The target was a gamma-butyrobetaine hydroxylase-like N-terminal domain-containing protein from Burkholderiaceae.

Target sequence: MKWPSEVRLDRGARVLTLRWPDGNELTIGHAQLREACPCAECRRLRLGGDVVRAAQGLTVTDLQSMGYGMQIVFSDGHARGIYPWTYLAQLA

The site centred on the target's strands Ser5 to Leu9 and Thr61 to Ser65. It also included Trp3, the loop from Met66 to Tyr68, and nearby residues such as Gln71, Arg80, Ile82 and Trp85.

The binder was a 124-residue nanobody, numbered sequentially along its chain, which started as: QVQLVESGGGLVQAGGSLRLSCAASRYTFSENVVAWFRRAPGKEREFVAAINVGFGLTYYADSVKGRFTISRDHAKNTVSLQMNSLRPEDTAVYYCAIYKRSRDYITVLRPNYWGQGTRVTVSA

Folding the sequences together gives this model.
Amino acid sequence: MKWPSEVRLDRGARVLTLRWPDGNELTIGHAQLREACPCAECRRLRLGGDVVRAAQGLTVTDLQSMGYGMQIVFSDGHARGIYPWTYLAQLA
Amino acid sequence: QVQLVESGGGLVQAGGSLRLSCAASRYTFSENVVAWFRRAPGKEREFVAAINVGFGLTYYADSVKGRFTISRDHAKNTVSLQMNSLRPEDTAVYYCAIYKRSRDYITVLRPNYWGQGTRVTVSA
């Protein structure tokens, strides 16, 4: 099973920590998550040559497991991204 | 206690279609995620599709993308999985599951509720 068992959201440090049942942990910054958003809108911007930028002070405000990954909601109102667990593992 | 009931399973020939439904007792699908999983004989349960009802976001396993469509029926308070172009390898028991919204800084990443499952058999 390649899925993490826990996700810890730290708004103060602006990091997200994933923990697997085997004890492995990965930590990813909120800005990094926003800049790497895999939604169709963000992908389209990158294909058009634009850079997806996290606003200064950006945080993750909500998380929702989707089974194969999770939806991440950001303080700028962006909520369209579903992040597969394998994709999240690649970002760390 | 929330109970999830799947329906719509059966026997179908390869290339055919089935529509599965998931209904909940004592629970209204709202801002939660509803997911479909399946378990083939001798295999582990695997993810099929999910819908975040509040945001209208859908996600599909690569093996079913383009063939399966997950949707919500507000009037009937059900979530459905339309399965087209079925293949023998889609043969499995299909389960509906709910992930409740977490409000904690620490989240356990497993479904809160599971259905009993409905069997789908796709003959060659």

Structures and the effects of every swap were computed, not measured. Each mutant was compared with the parent sequence, meaning the best design up to that point. The starting nanobody could not be placed on the target with confidence.

S102Y, in CDR3, left the ranking essentially unchanged. The binder had no reliable placement with either serine or tyrosine here, so there were no contacts to interpret, and the swap was dropped.

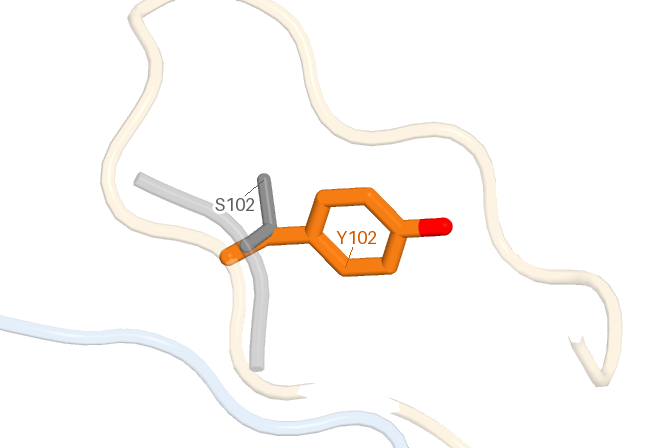
S102Y, with the old side chain gray and the new one orange; target residues, blue in close-ups, were too distant to draw. Dashes in these pictures mark polar contacts in a single prediction; the text goes by what most predictions agree on, which may be fewer bonds.

V33S in CDR1 and F55L in CDR2 together ranked higher, and the binder now had a defined pose. Ser33 lay against the target's Gln64 and Met66, hydrogen bonding to Gln64 through both backbone and side chain, and to the backbone of Ser65. The binder's Leu55 only grazed the target's Gln71, Ala79 and Arg80. A small hydroxyl plausibly suited this polar strand, but neither swap was tested alone. Both entered the parent sequence.

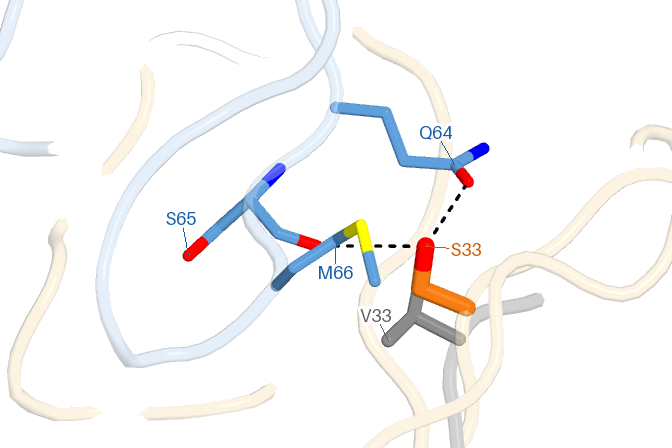
V33S beside the target's Gln64, Ser65 and Met66.

S33T was predicted to strengthen binding and was kept. Threonine retained serine's contacts except the side-chain hydrogen bond to the target's Gln64, suggesting that this bond was dispensable. The binder's Ala50 and Tyr99 also lost contact with target Met66, so the contacts did not explain the gain.

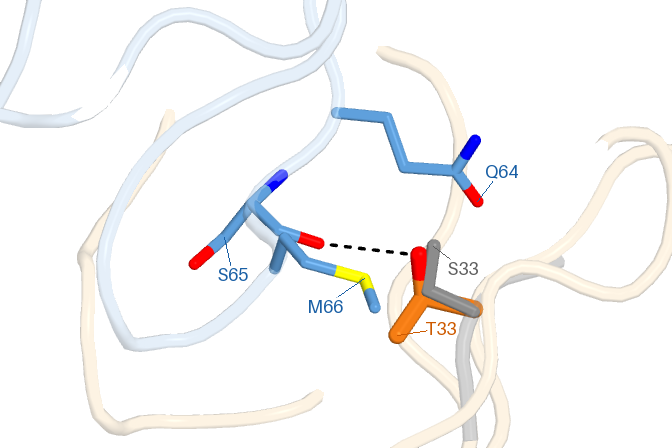
S33T with target residues Gln64, Ser65 and Met66.

Combining N52W and Y59K in CDR2 with T107V in CDR3 made the modelled interaction much weaker, and no dependable pose remained. In the parent sequence, Asn52 had touched target Met66 and hydrogen bonded to Gln71, Tyr59 had rested on target Tyr68, and Thr107 had made only glancing contact. Tryptophan may have crowded the space around position 52, but blame could not be divided among the swaps, and all were discarded.

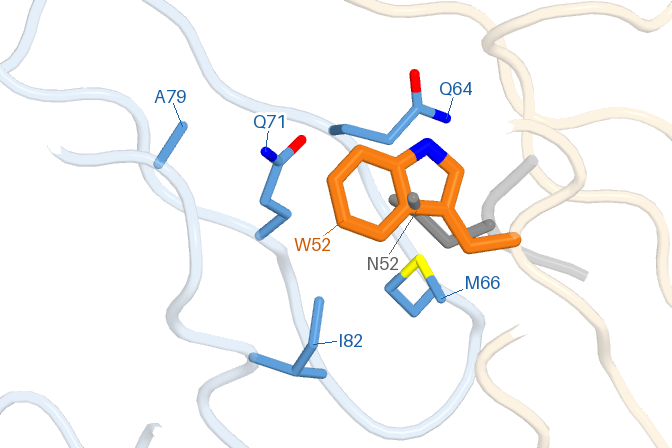
N52W among the target's Gln64, Met66, Gln71, Ala79 and Ile82.

The L55G mutant ranked far lower. Leu55 had leaned on the target's Arg80, whereas the glycine version could not be placed reliably. Removing the side chain probably cost that packing and may also have loosened CDR2, so leucine stayed.

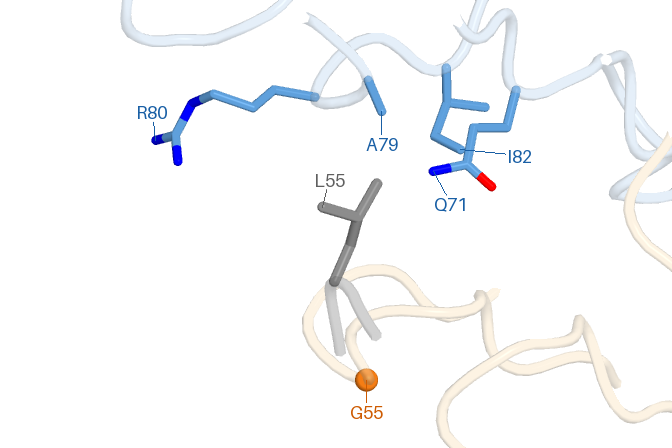
L55G laid onto the earlier pose, near the target's Gln71, Ala79, Arg80 and Ile82.

With V108I in CDR3, the nanobody was predicted to bind worse. Val108 had nestled among the target's Trp3, Pro4, Ser5 and Trp85, its backbone hydrogen bonding to Ser5 and Ser65. Isoleucine merely brushed Ser5 and Glu6, as though the space could not take another carbon. A new salt bridge from binder Arg101 to target Asp62 did not compensate, and valine was retained.

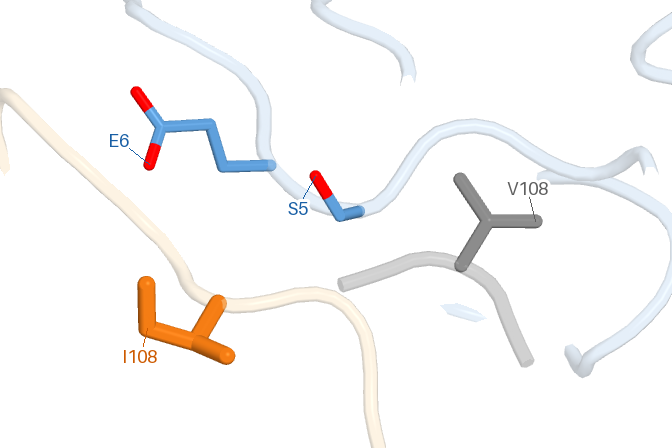
V108I by the target's Ser5 and Glu6, with the old binder laid onto the new pose.

E31D, in CDR1, ranked lower and was set aside. Both residues hydrogen bonded to the target's Gln64 through their backbone and carried the same charge, leaving no evident reason for the cost of the shorter side chain.

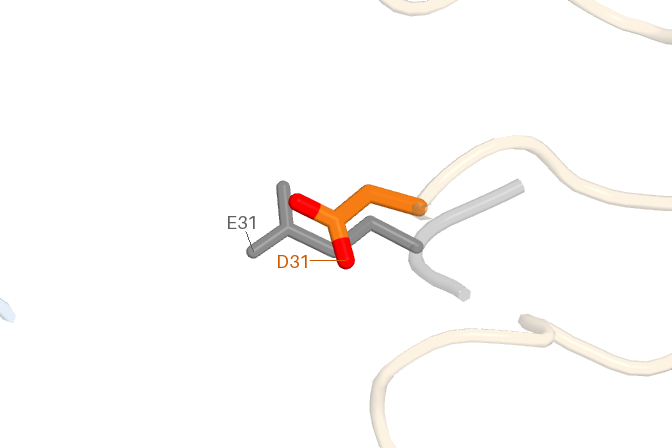
E31D, with no target residue near enough to draw.

The modelled interaction got stronger when T33S was combined with the CDR3 swaps Y99W and Y105T. Ser33 made the same contacts as threonine. Where Tyr99 had touched only the target's Ser65, Trp99 hydrogen bonded to it and spread across Ser65, Met66 and Gly67, as a broader ring can. Thr105 traded tyrosine's packing against target Arg8 for a backbone pairing with Leu9. The binder's Phe37, Ala50 and Ile106 also gained contact with the target's Trp3, Met66 and Glu6, respectively. No single swap could be credited, and all three were carried forward.

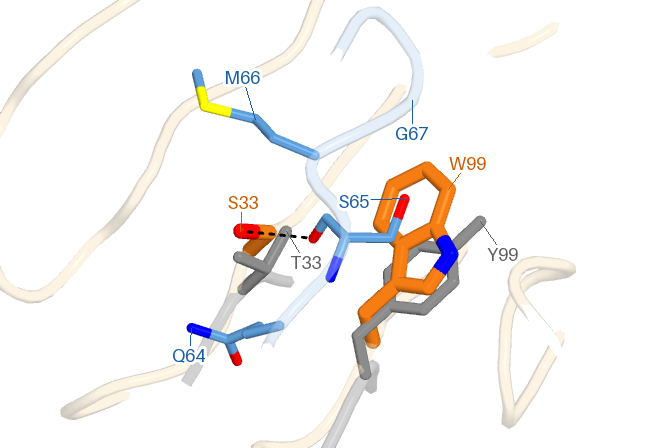
T33S and Y99W along the target's Gln64, Ser65, Met66 and Gly67.

S33D with N52S was predicted to weaken binding greatly and was rejected. The pose became uncertain, where previously Ser33 had engaged the target's Gln64 to Met66, and Asn52 had reached its Met66, Gln71 and Ile82. Burying a charge at 33 or shortening the reach at 52 could each have been responsible.

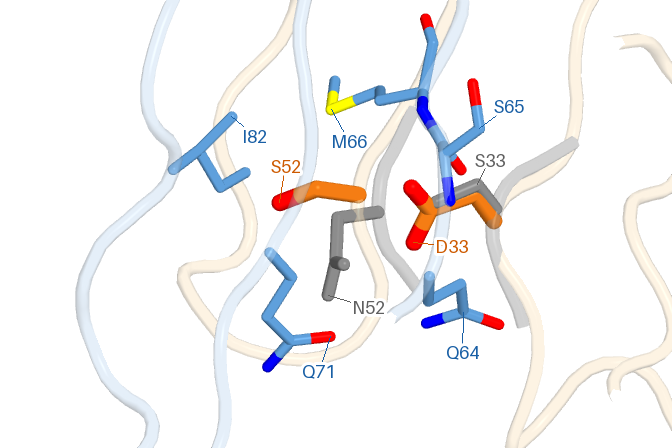
S33D and N52S laid onto the earlier pose, with the target's Gln64, Ser65, Met66, Gln71 and Ile82.

L109A, in CDR3, ranked below the parent sequence. Leu109 had covered the target's Pro4 to Val7 and Trp85 and paired with the backbone of Ser5, but alanine hardly reached Trp3 and Pro4. The loop rearranged, with binder Asp104 and Ile106 pairing with target Leu9 and Val7. These bonds apparently did not repay the lost packing, and leucine remained.

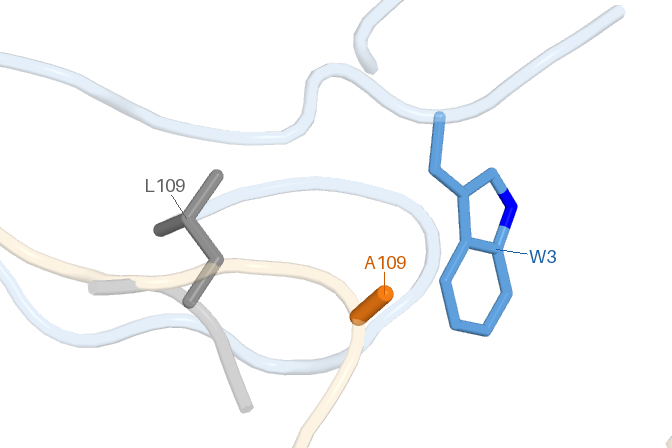
L109A near the target's Trp3, with the old binder laid onto the new pose.

A mutant carrying I51M in CDR2 and S102V in CDR3 was predicted to bind worse. Position 51 scarcely met the target's Met66 either way, while Val102 kept the backbone bond to target Leu63 and added packing there. Among other shifts, binder Glu31 and Arg101 lost hydrogen bonds to target Gln64, as did binder Ser33 to target Ser65, which may have outweighed the gains. Neither swap was kept.

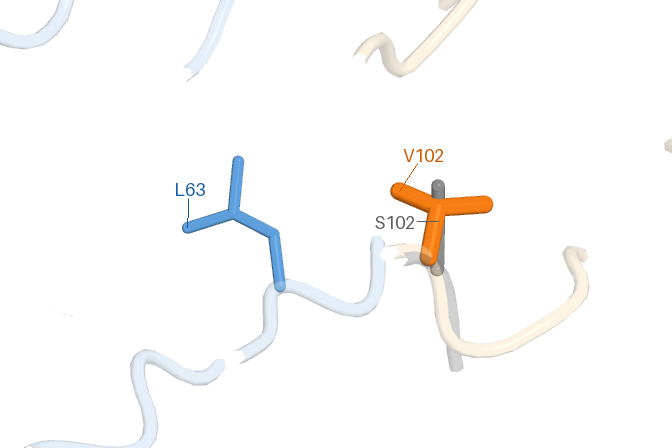
S102V next to the target's Leu63.

T107V on its own made the modelled interaction far weaker and was not adopted. Valine, which has a methyl in place of threonine's hydroxyl, preserved the backbone bond to target Val7 and added contact with Leu63. Elsewhere, binder Glu31 and Leu55 let go of target Gln64 and Arg80, while binder Arg101 formed a salt bridge with target Asp62. These mixed changes did not account for so large a drop.

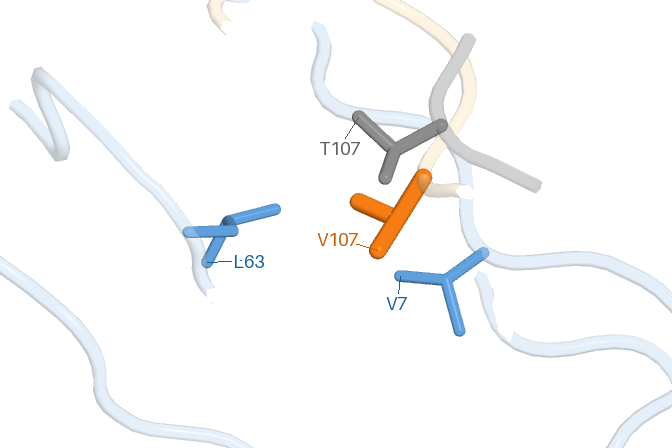
T107V with the target's Val7 and Leu63.

L57Y in CDR2 plus T105W in CDR3 ranked level with the parent sequence, which was retained. Tyr57 sat against the target's Ile82 as leucine had. Trp105 gave up the backbone bond to target Leu9 and only skimmed that strand, but binder Asp104 and Ile106 paired with Leu9 and Val7, perhaps making up the difference.

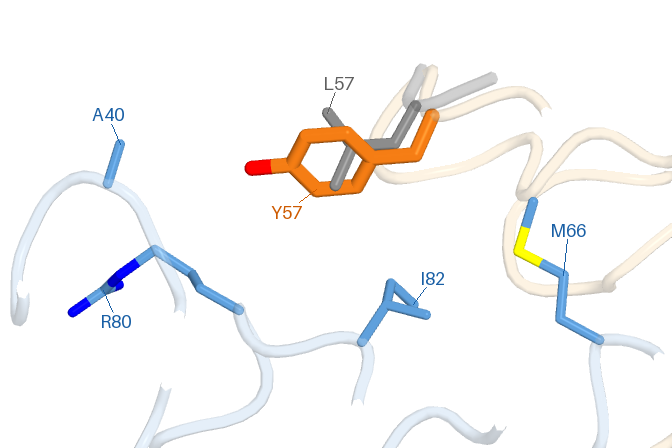
L57Y among the target's Ala40, Met66, Arg80 and Ile82.

Predicted binding fell sharply with L55M and L109Q, and both were dropped. Met55 held on to the target's Arg80 but lost Ile82. Gln109 hydrogen bonded to the backbone of target Trp3 and touched Ser5, without leucine's wide packing or its backbone pairing. Reduced hydrophobic contact was a likely cause, though the share of each swap was unknown.

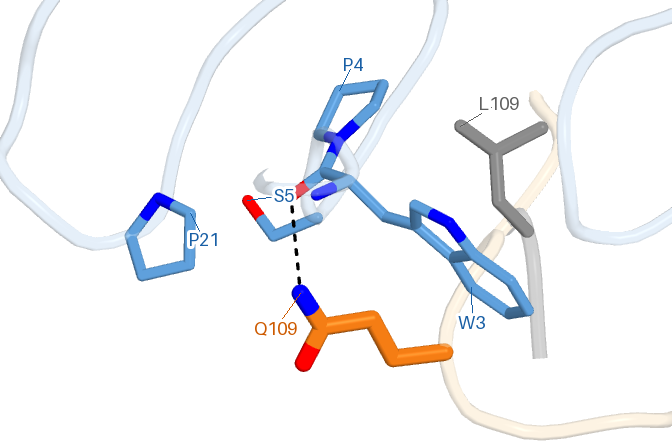
L109Q by the target's Trp3, Pro4, Ser5 and Pro21, with the old binder laid onto the new pose.

N52Y ranked much lower. Tyrosine still contacted the target's Met66 and Ile82 and hydrogen bonded to Gln71, but binder Ala50, Leu55 and Arg101 lost contacts with target Met66, Arg80 and Gln64, respectively. The larger ring may have pushed its neighbours off the surface, and asparagine stayed.

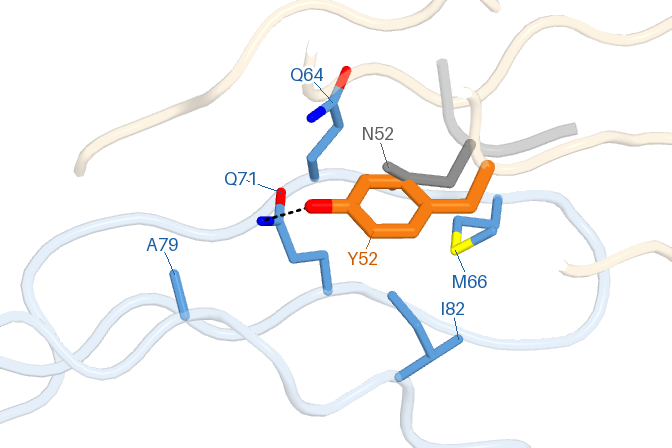
N52Y amid the target's Gln64, Met66, Gln71, Ala79 and Ile82.

L57Y alone made no appreciable difference to predicted binding and was not taken up. Either side chain offered a nonpolar face to the target's Ile82, and an added hydrogen bond from binder Ser33 to target Gln64 brought no visible benefit.

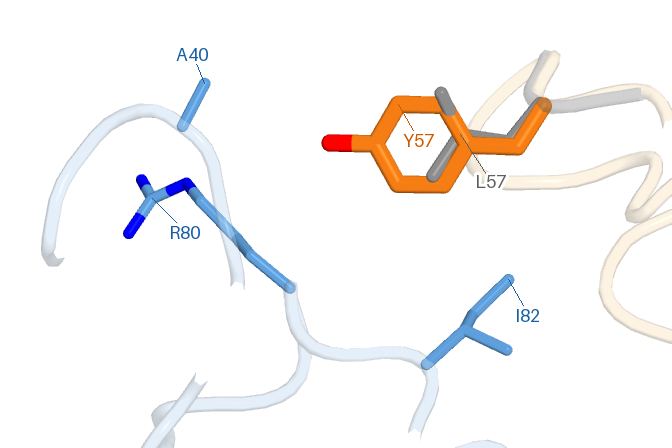
L57Y with the target's Ala40, Arg80 and Ile82.

The mutant combining S33R, N52D and the CDR3 swap D104M was predicted to bind far worse. It had no trustworthy pose and was discarded. Asp104 had only brushed target Leu9, whereas Ser33 and Asn52 had both pressed against target Met66. Placing charges beside that nonpolar side chain was a plausible cause, though an unproven one.

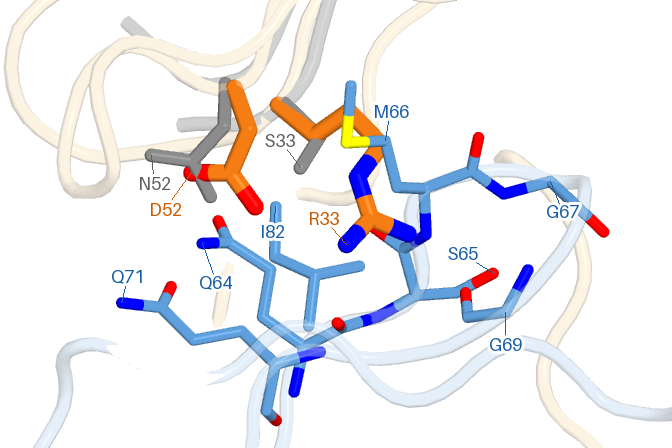
S33R and N52D laid onto the earlier pose, with the target's Gln64, Ser65, Met66, Gly67, Gly69, Gln71 and Ile82.

T107Y strengthened the modelled interaction and joined the parent sequence. Tyr107 lay against the target's Glu6 and gave up threonine's backbone bond to Val7. Binder Ile106 took over that bond, Asp104 paired with target Leu9, and binder Tyr59 replaced Phe37 against target Trp3. The same backbone pairing had appeared in mutants that ranked no higher, so the ring's contact with Glu6 may have been what made this arrangement pay.

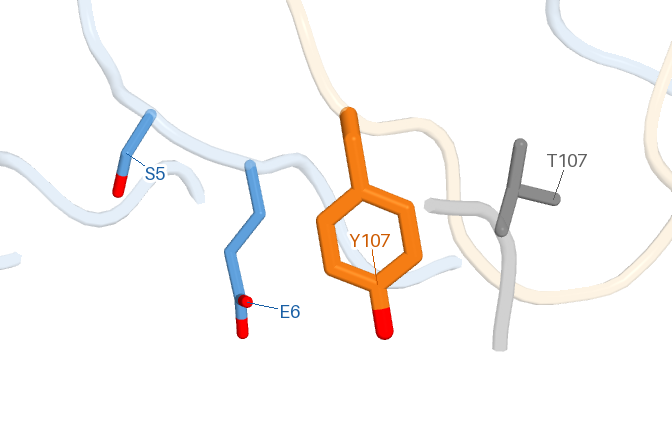
T107Y by the target's Ser5 and Glu6, with the old binder laid onto the new pose.

W99H was predicted to weaken binding severely and was not kept. Histidine gained a backbone hydrogen bond to target Gln64 and still touched Ser65, but no longer covered Met66 and Gly67. Binder Ser33, Ala50 and Asn52 lost contacts too, suggesting that the large indole had helped seat the surrounding interface.

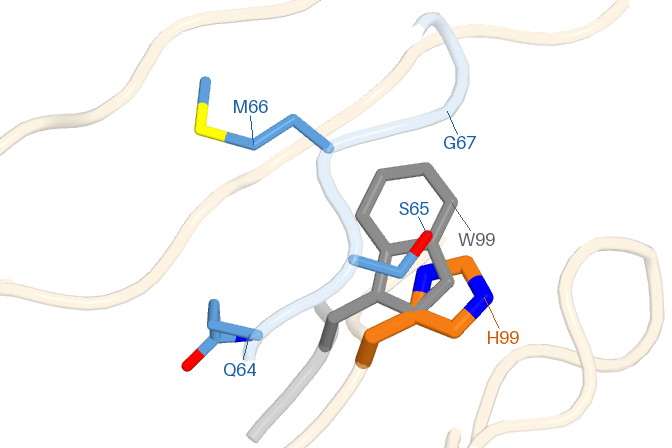
W99H along the target's Gln64, Ser65, Met66 and Gly67.

The best design carried V33S, F55L, Y99W, Y105T and T107Y, ranked far above the start, and had a confidently predicted interface.

Final sequence: QVQLVESGGGLVQAGGSLRLSCAASRYTFSENSVAWFRRAPGKEREFVAAINVGLGLTYYADSVKGRFTISRDHAKNTVSLQMNSLRPEDTAVYYCAIWKRSRDTIYVLRPNYWGQGTRVTVSA

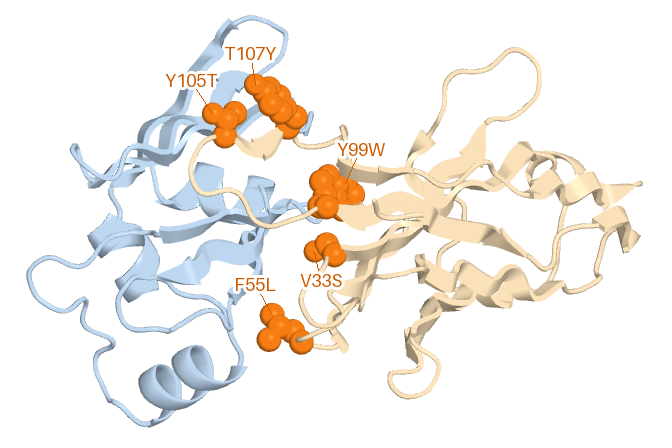
The final complex, with the target pale blue, the binder pale orange and side chains that differ from the start as orange spheres.

The predictions favored a binder that surrounded the target's Gln64 to Gly67 with a small hydroxyl residue at position 33, asparagine at 52 and tryptophan at 99, while leucine at 55 covered target Arg80 and Ile82. In CDR3, they favored backbone pairing from binder positions 102, 104, 106 and 108 to the target's Leu63, Leu9, Val7 and Ser5, supported by tyrosine at 107, valine at 108 and leucine at 109, although the last was tested only before its contacts narrowed to target Trp3. Binder Ile106 packed widely but was never varied. Glutamate was preferred to aspartate at 31, and position 57 accepted leucine or tyrosine.

The changes to avoid, by the same predictions, were extra bulk at 52 or 108, smaller side chains at 55, 99 or 109, and valine at 107. Charge at 33 or 52 and glutamine at 109 were also suspect, though seen only in combination. A new hydrogen bond or salt bridge was not in itself a sign of stronger predicted binding.